# A nanobody against a Rhodospirillales exo-alpha-sialidase

Target, an exo-alpha-sialidase from Rhodospirillales (possibly a single domain): MTIALVDGFFTEAGSSDQVSLKDRFNLSLHGNFTATVVLQRSFDRGVTWHAVEALTAPIQTTGDEPEAYVNYRLSCTSYTAGPVFYRLSQ

Starting binder, a 116-residue nanobody: EVKLVESGGGLVQPGGSLRLSCAASGSLSNFVLLGWYRQTPGKQRDLVADITSFGRTNYGDSVKGRFTISRDNTKNTVYLQMNSLKPEDTAVYYCYGMDYDVNEYWGQGTQVTVSS

The predicted pose of the binder on its target:
């Protein structure tokens, strides 16, 4: 049973809390928004971050992380209108 | 060294069209996100359009339906096709890129002036 969850919303540029994800995980962005959100991951406990994918519209999808102890977050890099509701979980 | 160089700005009458180009010094595959911003005198810089590595696009509200962002990976160039131009579109237009290490890059800007 999964215990990893980050959820919330953006009303301006900024980043979500980070969460450790391994294997299959859920990614949800929803709402009526105009914004760009970048899914990012870190191999060093949040010191440096790398882009996985840029997201510009609502999406319901999954990812797969083969390595243990990789942290993920969402970063809203451009915000015009929202809110952008998000969820990273497993 | 990553460089973004804009071209194609100029003076155009209302209702006209203009195409901006942004040439990257390396492969566009180095960027997770590419786009265009603009800044008008007395106002903050606004998103015009961006395009992801998978071709998804996002547009500012005031340009939807009139502007189109695209890219040509063989020419390492991002385009902004601007149609039905209005005086309110007068601004300096900046090319923008973010690489996979979340480094951000800006061009020097190109002036677009729409004058009746």
């Amino acid at each position: 049973m999964t215990i990893a969850l980050v959820d919330g919303f953006f009303t301006e540029a900024g980043s979500s809390d980070q969460v450790s994800l391994k294997d299959r995980f859920n990614l949800s962005l929803h709402g009526n928004f105009t914004a760009t959100v970048v899914l990012q991951r870190s191999f060093d406990r949040g010191v440096t971050w790398h882009a996985v994918e840029a997201l510009t519209a609502p999406i319901q999808t999954t990812g797969d992380e083969p390595e243990a102890y990789v942290n993920y977050r969402l970063s809203c890099t451009s915000y015009t209108a929202g809110p952008v509701f998000y969820r990273l979980s497993q | 060294e990553v460089k973004l160089v804009e071209s194609g700005g100029g003076l155009v009458q209302p209702g006209g069209s203009l195409r901006l180009s942004c040439a990257a010094s390396g492969s566009l595959s180095n960027f997770v996100l590419l786009g265009w911003y603009r800044q008008t005198p007395g106002k903050q810089r606004d998103l015009v359009a961006d395009i992801t590595s998978f071709g998804r696009t996002n547009y500012g509200d005031s340009v939807k339906g009139r502007f189109t962002i695209s890219r040509d990976n063989t020419k390492n160039t991002v385009y902004l096709q601007m149609n039905s131009l209005k005086p309110e579109d007068t601004a300096v237009y900046y090319c923008y890129g973010m690489d996979y290490d979340v480094n951000e890059y800006w061009g020097q800007g190109t002036q677009v002036t729409v004058s009746s």

The site lay mostly on target strands, covering Thr34 to Thr36, Val38, Gln40, His50, Ala51, Glu53, Ala54 and Thr77 to Thr80, with Trp49 and Thr56 in loops. Residues are numbered sequentially along each chain, without an antibody numbering scheme. All structures and binding outcomes here were computed, and none was measured.

Every mutation was in the binder. Each design was made from and compared with the parent, the best design up to that point.

## Contacts around target Thr36 and His50

The first design, p.Asp50Asn in CDR2, left predicted binding about the same. Asn hydrogen-bonded to target Thr36 as Asp had, suggesting that this bond did not need a charge. The parent was kept.

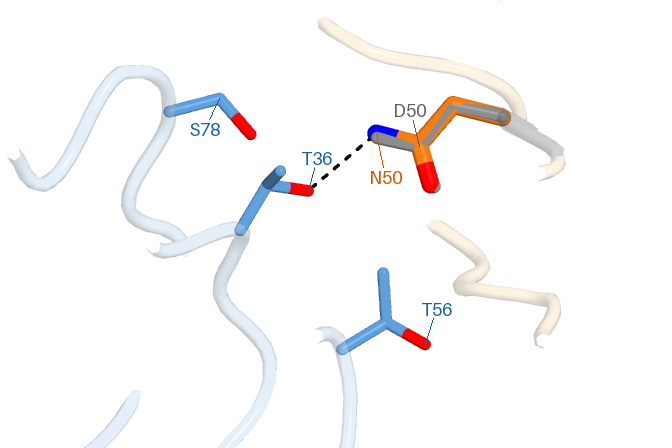
p.Asp50Asn near target Thr36, Thr56 and Ser78, with the old side chain gray, the new one orange and target residues blue. Here and below, any dashes link polar atoms that lie close in one sampled model; the text counts only contacts that most of the models share.

In CDR3, p.Val102Phe was computed to be neutral. Val had rested against target His50, whereas the larger ring reached Gln40, Trp49 and Ala51. The pose shifted, moving binder Leu33 and Asp50 from target Thr36 toward Thr56, so gains and losses may have cancelled. It was not adopted.

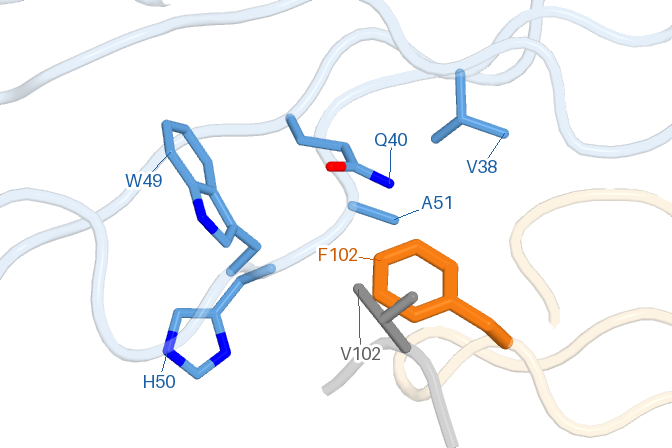
p.Val102Phe among target Val38, Gln40, Trp49, His50 and Ala51.

The pair p.Val32Thr/p.Asp99Ser gave a much poorer predicted binder, which could not be placed reliably on the target. In the parent, Val32 of CDR1 lay against target Ala51 and Glu53, while Asp99 only grazed Ala51. A hydroxyl may have suited that packing less than a methyl, but the mutations were not tested separately.

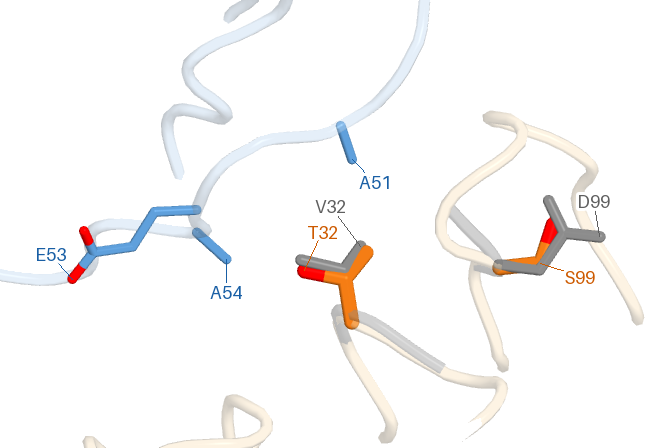
p.Val32Thr/p.Asp99Ser laid onto the parent's pose, by target Ala51, Glu53 and Ala54.

With p.Asp101Ser, predicted binding hardly changed. The hydrogen bond to target His50 disappeared, and Ser found no lasting partner. The pose again shifted toward target Thr56, perhaps compensating. The parent remained.

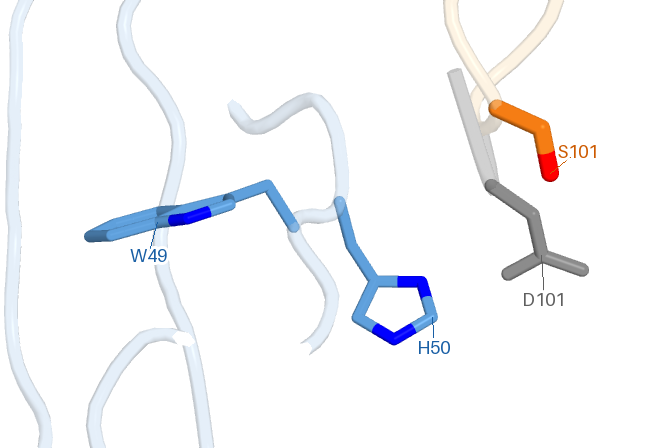
p.Asp101Ser beside target Trp49 and His50.

The combination p.Leu33Tyr/p.Asp50Leu was computed to be unfavorable and yielded no dependable pose. Both original residues had met target Thr36, Leu33 by packing and Asp50 by a hydrogen bond. Crowding by Tyr or the loss of a polar partner for the threonine could have been responsible.

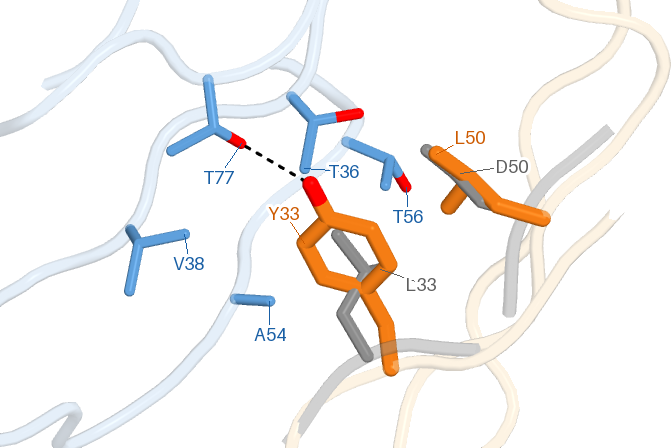
p.Leu33Tyr/p.Asp50Leu with target Thr36, Val38, Ala54, Thr56 and Thr77.

The p.Asn58Leu design was a far better predicted binder. In CDR2, Asn had hydrogen-bonded to target Thr36 and the Ala35 backbone while touching Thr56. Leu gave up those bonds and packed against Thr34, Ala35 and Thr56. Covering their methyl groups was probably worth more than bonds that water could also supply. This design became the parent.

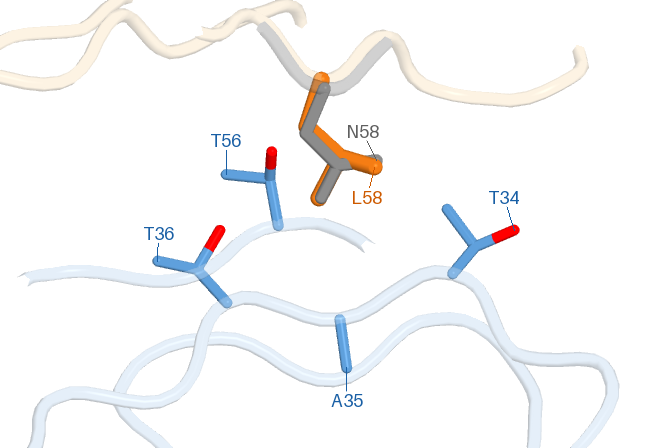
p.Asn58Leu against target Thr34, Ala35, Thr36 and Thr56.

Next, p.Tyr100Glu/p.Asp101Glu was computed to be strongly unfavorable, leaving the binder's placement uncertain. Tyr100 had packed on target Ala51 and shared a backbone hydrogen bond with it, and Asp101 had bonded to His50. Glu could in principle make both bonds, so the lost ring or added charge may have mattered.

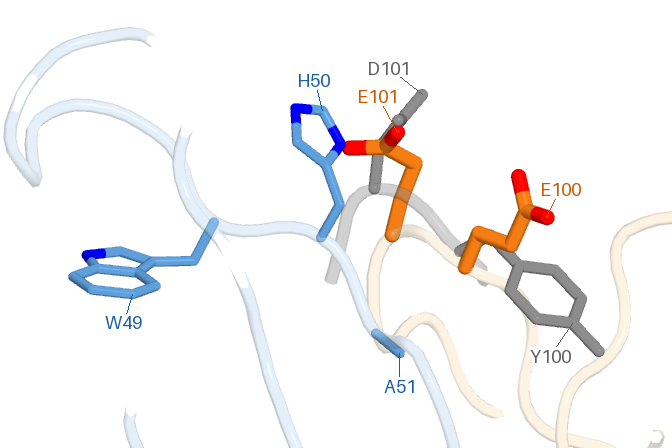
p.Tyr100Glu/p.Asp101Glu near target Trp49, His50 and Ala51.

## CDR2 and the neighboring loops

The p.Arg56Asn/p.Leu58His design was a better predicted binder. Position 56 traded a salt bridge with target Glu53 for packing on target Thr56. His58 kept Leu's contacts with target Thr34 and Ala35, extended to Ser78 and Thr80, and hydrogen-bonded to Thr36 (backbone included), Ser78 and Thr80. Binder Leu47 and Asp50 also reached target Ser78. A flat ring with polar nitrogens plausibly suited this hydroxyl-rich surface, though the gain belonged to the pair. Both mutations were carried forward.

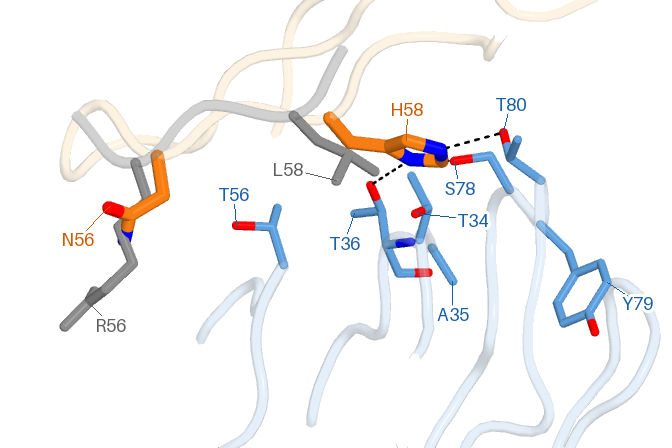
p.Arg56Asn/p.Leu58His with target Thr34 to Thr36, Thr56 and Ser78 to Thr80.

For p.Leu33Asn/p.Tyr59Ile, the computed effect was highly unfavorable, and no credible pose emerged. Leu33 had covered target Thr36, while Tyr59 only brushed Thr34 and Thr80. Lost nonpolar packing was one possible cause, but Tyr59 might also have supported its own loop.

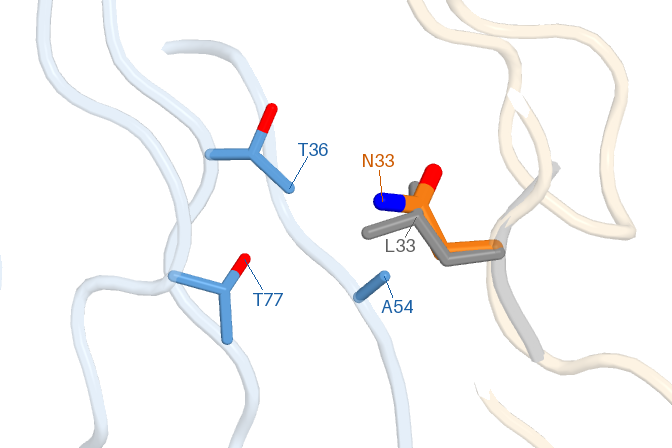
p.Leu33Asn by target Thr36, Ala54 and Thr77.

On its own, p.Asp101Asn made a poorer predicted binder. The hydrogen bond to target His50 survived, so the contacts did not explain the decline. Nor was charge a clear answer, since uncharged Ser had been tolerated in an earlier parent.

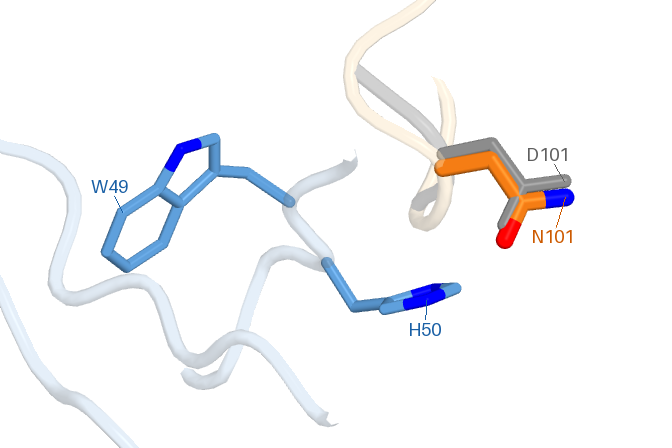
p.Asp101Asn beside target Trp49 and His50.

The pair p.Val32Met/p.His58Gln was computed to be very unfavorable, with no trustworthy pose. Val32 had fitted against target Ala51, Glu53 and Ala54, and His58 had bridged the Thr36 and Ser78 strands. Both replacements were more flexible, and either might have spoiled the fit.

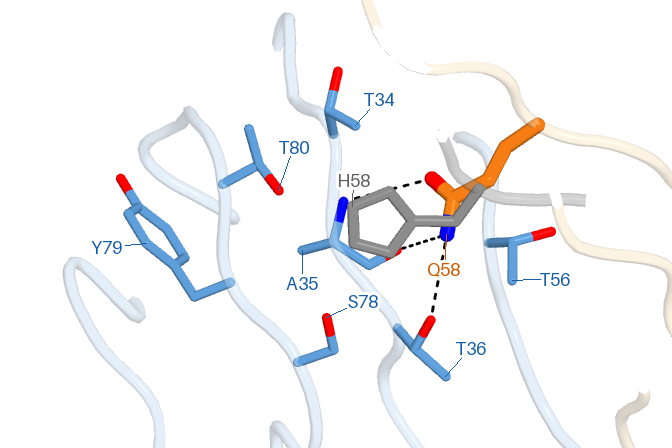
p.Val32Met/p.His58Gln, shown at position 58 with target Thr34 to Thr36, Thr56 and Ser78 to Thr80.

A poorer predicted binder also came from p.His58Ser. Ser touched only target Thr56, apparently too short to span the strands as His had. Binder Asn56 lost its packing too.

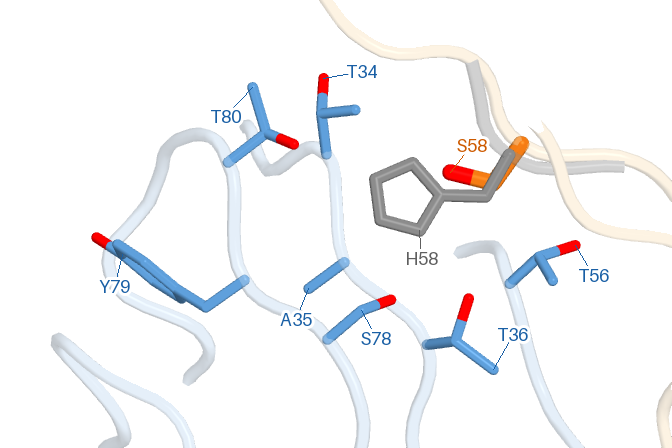
p.His58Ser with target Thr34 to Thr36, Thr56 and Ser78 to Thr80.

In CDR2, p.Phe54Lys was computed to be favorable. Phe had merely leaned on target Glu53, whereas Lys formed a salt bridge with it. The carboxylate had lacked such a partner since Arg56 was replaced, which probably explained the gain. This design became the parent.

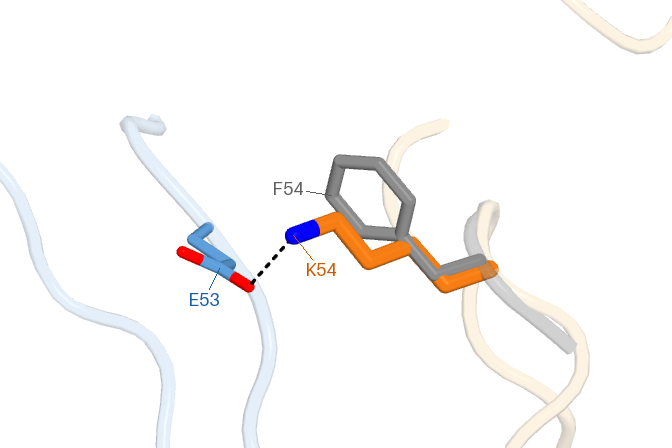
p.Phe54Lys next to target Glu53.

The p.Leu33Pro/p.Tyr100Leu design was a much poorer predicted binder and had no well-defined pose. It altered the residues packing on target Thr36 and Ala51 at once. Pro may have distorted the backbone, or Leu may have been an inadequate substitute for the ring.

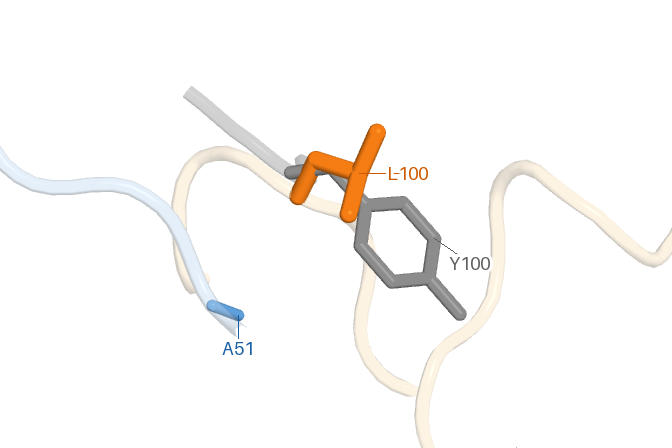
p.Leu33Pro/p.Tyr100Leu, shown at position 100 by target Ala51.

Together, p.Asn56Tyr/p.His58Val were computed to be unfavorable. Tyr barely reached target Thr56, on which Asn had packed. Val touched only that threonine, giving up His58's hydrogen bonds and its packing across both strands, by then including Tyr79. The resemblance to Ser suggested inadequate reach, although Tyr could have contributed.

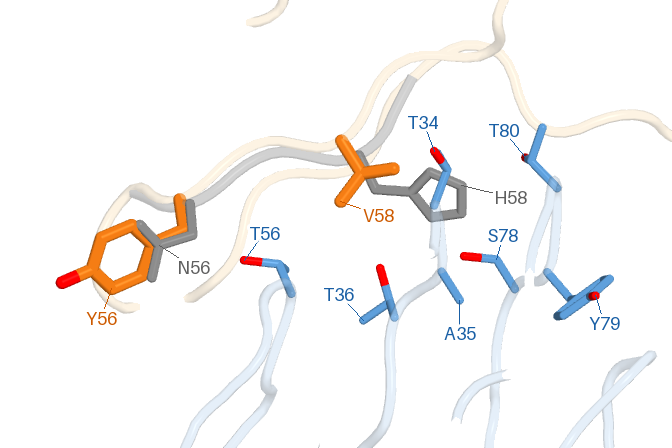
p.Asn56Tyr/p.His58Val with target Thr34 to Thr36, Thr56 and Ser78 to Thr80.

With p.Asn56Arg/p.Glu104His, the design was a far poorer predicted binder. Arg left target Thr56, regained its salt bridge to Glu53 and touched Ile59, while neither residue at binder position 104 made steady contact. The pose shifted, pulling binder Leu33 and Asp50 off target Thr36 and Leu47 off Ser78. With Lys54 present, another cation near target Glu53 may have offered little, though neither mutation was isolated.

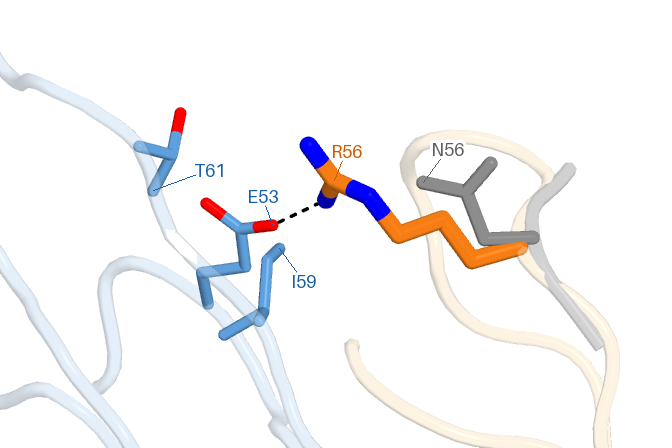
p.Asn56Arg near target Glu53, Ile59 and Thr61, with the parent laid onto the new pose.

## Positions facing target Thr36, Ala51 and Ser78

Restoring the original residue with p.His58Asn was computed to be strongly unfavorable. Asn resumed its bonds to target Thr36 and the Ala35 backbone and its contact with Thr56, but did not reach Ser78 to Thr80. Binder Leu47 and Asp50 lost target Ser78 as well. Hydrogen bonding without broad packing seemed insufficient here.

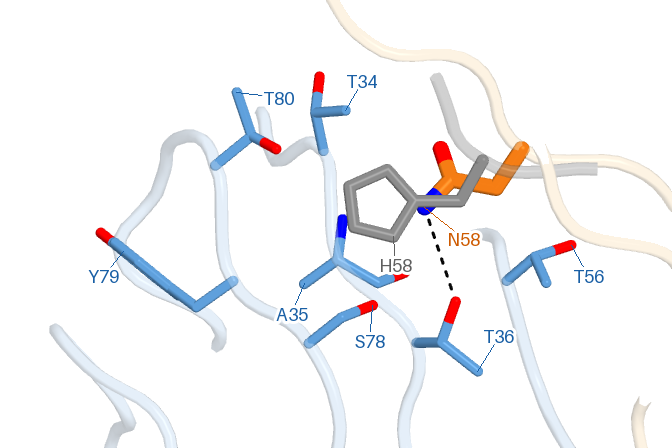
p.His58Asn with target Thr34 to Thr36, Thr56 and Ser78 to Thr80.

The single mutation p.Tyr100Asn produced a much poorer predicted binder. The backbone hydrogen bond to target Ala51 persisted, but the packing on it vanished, and binder His58 lost its bond to the target Thr36 backbone. This pointed to a role for the ring itself, consistent with the designs containing Glu or Leu here.

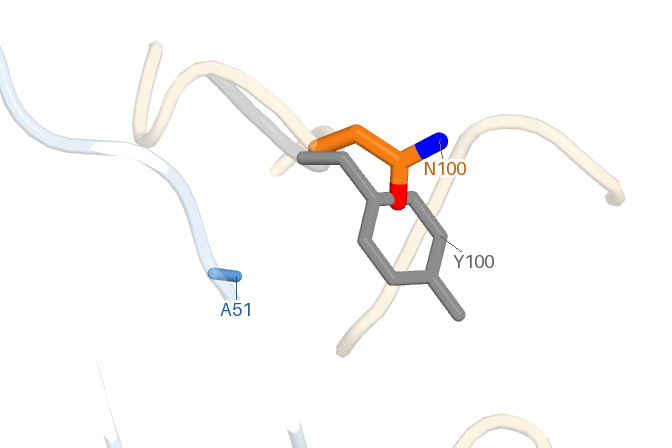
p.Tyr100Asn against target Ala51.

The computed effect of p.Asp50Pro was also very unfavorable. Asp had hydrogen-bonded to target Thr36 and Ser78, whereas Pro only packed on Thr56. Binder His58 lost its bonds to target Ser78 and the Thr36 backbone, suggesting that the two positions worked together, although Pro may also have strained the backbone.

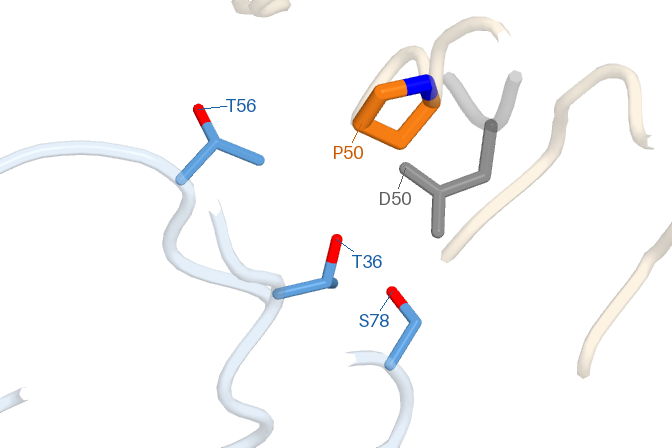
p.Asp50Pro near target Thr36, Thr56 and Ser78.

## What the target wants from a binder

The best design overall carried p.Phe54Lys/p.Arg56Asn/p.Asn58His. It was a far better predicted binder than the start, with a confidently modelled interface.

Final sequence: EVKLVESGGGLVQPGGSLRLSCAASGSLSNFVLLGWYRQTPGKQRDLVADITSKGNTHYGDSVKGRFTISRDNTKNTVYLQMNSLKPEDTAVYYCYGMDYDVNEYWGQGTQVTVSS

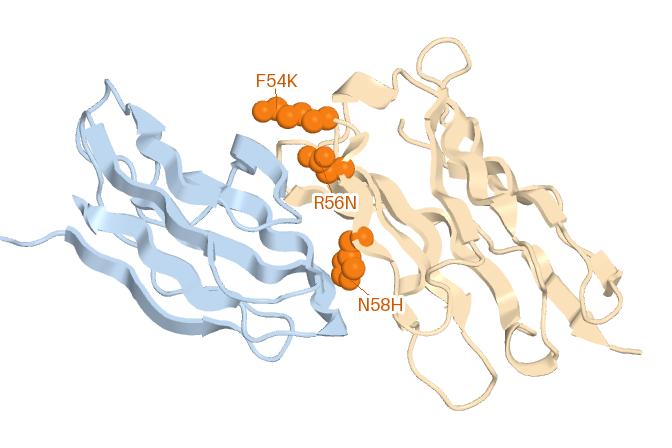
The final complex, with the target pale blue, the binder pale orange and side chains that differ from the start as orange spheres.

At binder position 58, the predictions favored a side chain large enough to pack across the target strands. Leu outdid Asn, and the retained His combined packing with hydrogen bonds to target Thr36, Ser78 and Thr80. Beside it, they favored a small polar residue at 50, bonding to target Thr36. They also favored Lys54 opposite target Glu53 and Tyr100 over Ala51. Asp101 bonded to target His50, and Asn56 packed on target Thr56, though its own contribution was never isolated.

The predictions argued against Ser or Asn at 58, Pro at 50, and Asn at 100 or 101. They also suggested keeping nonpolar Val32 and Leu33, with the caveat that these were only ever changed alongside another residue.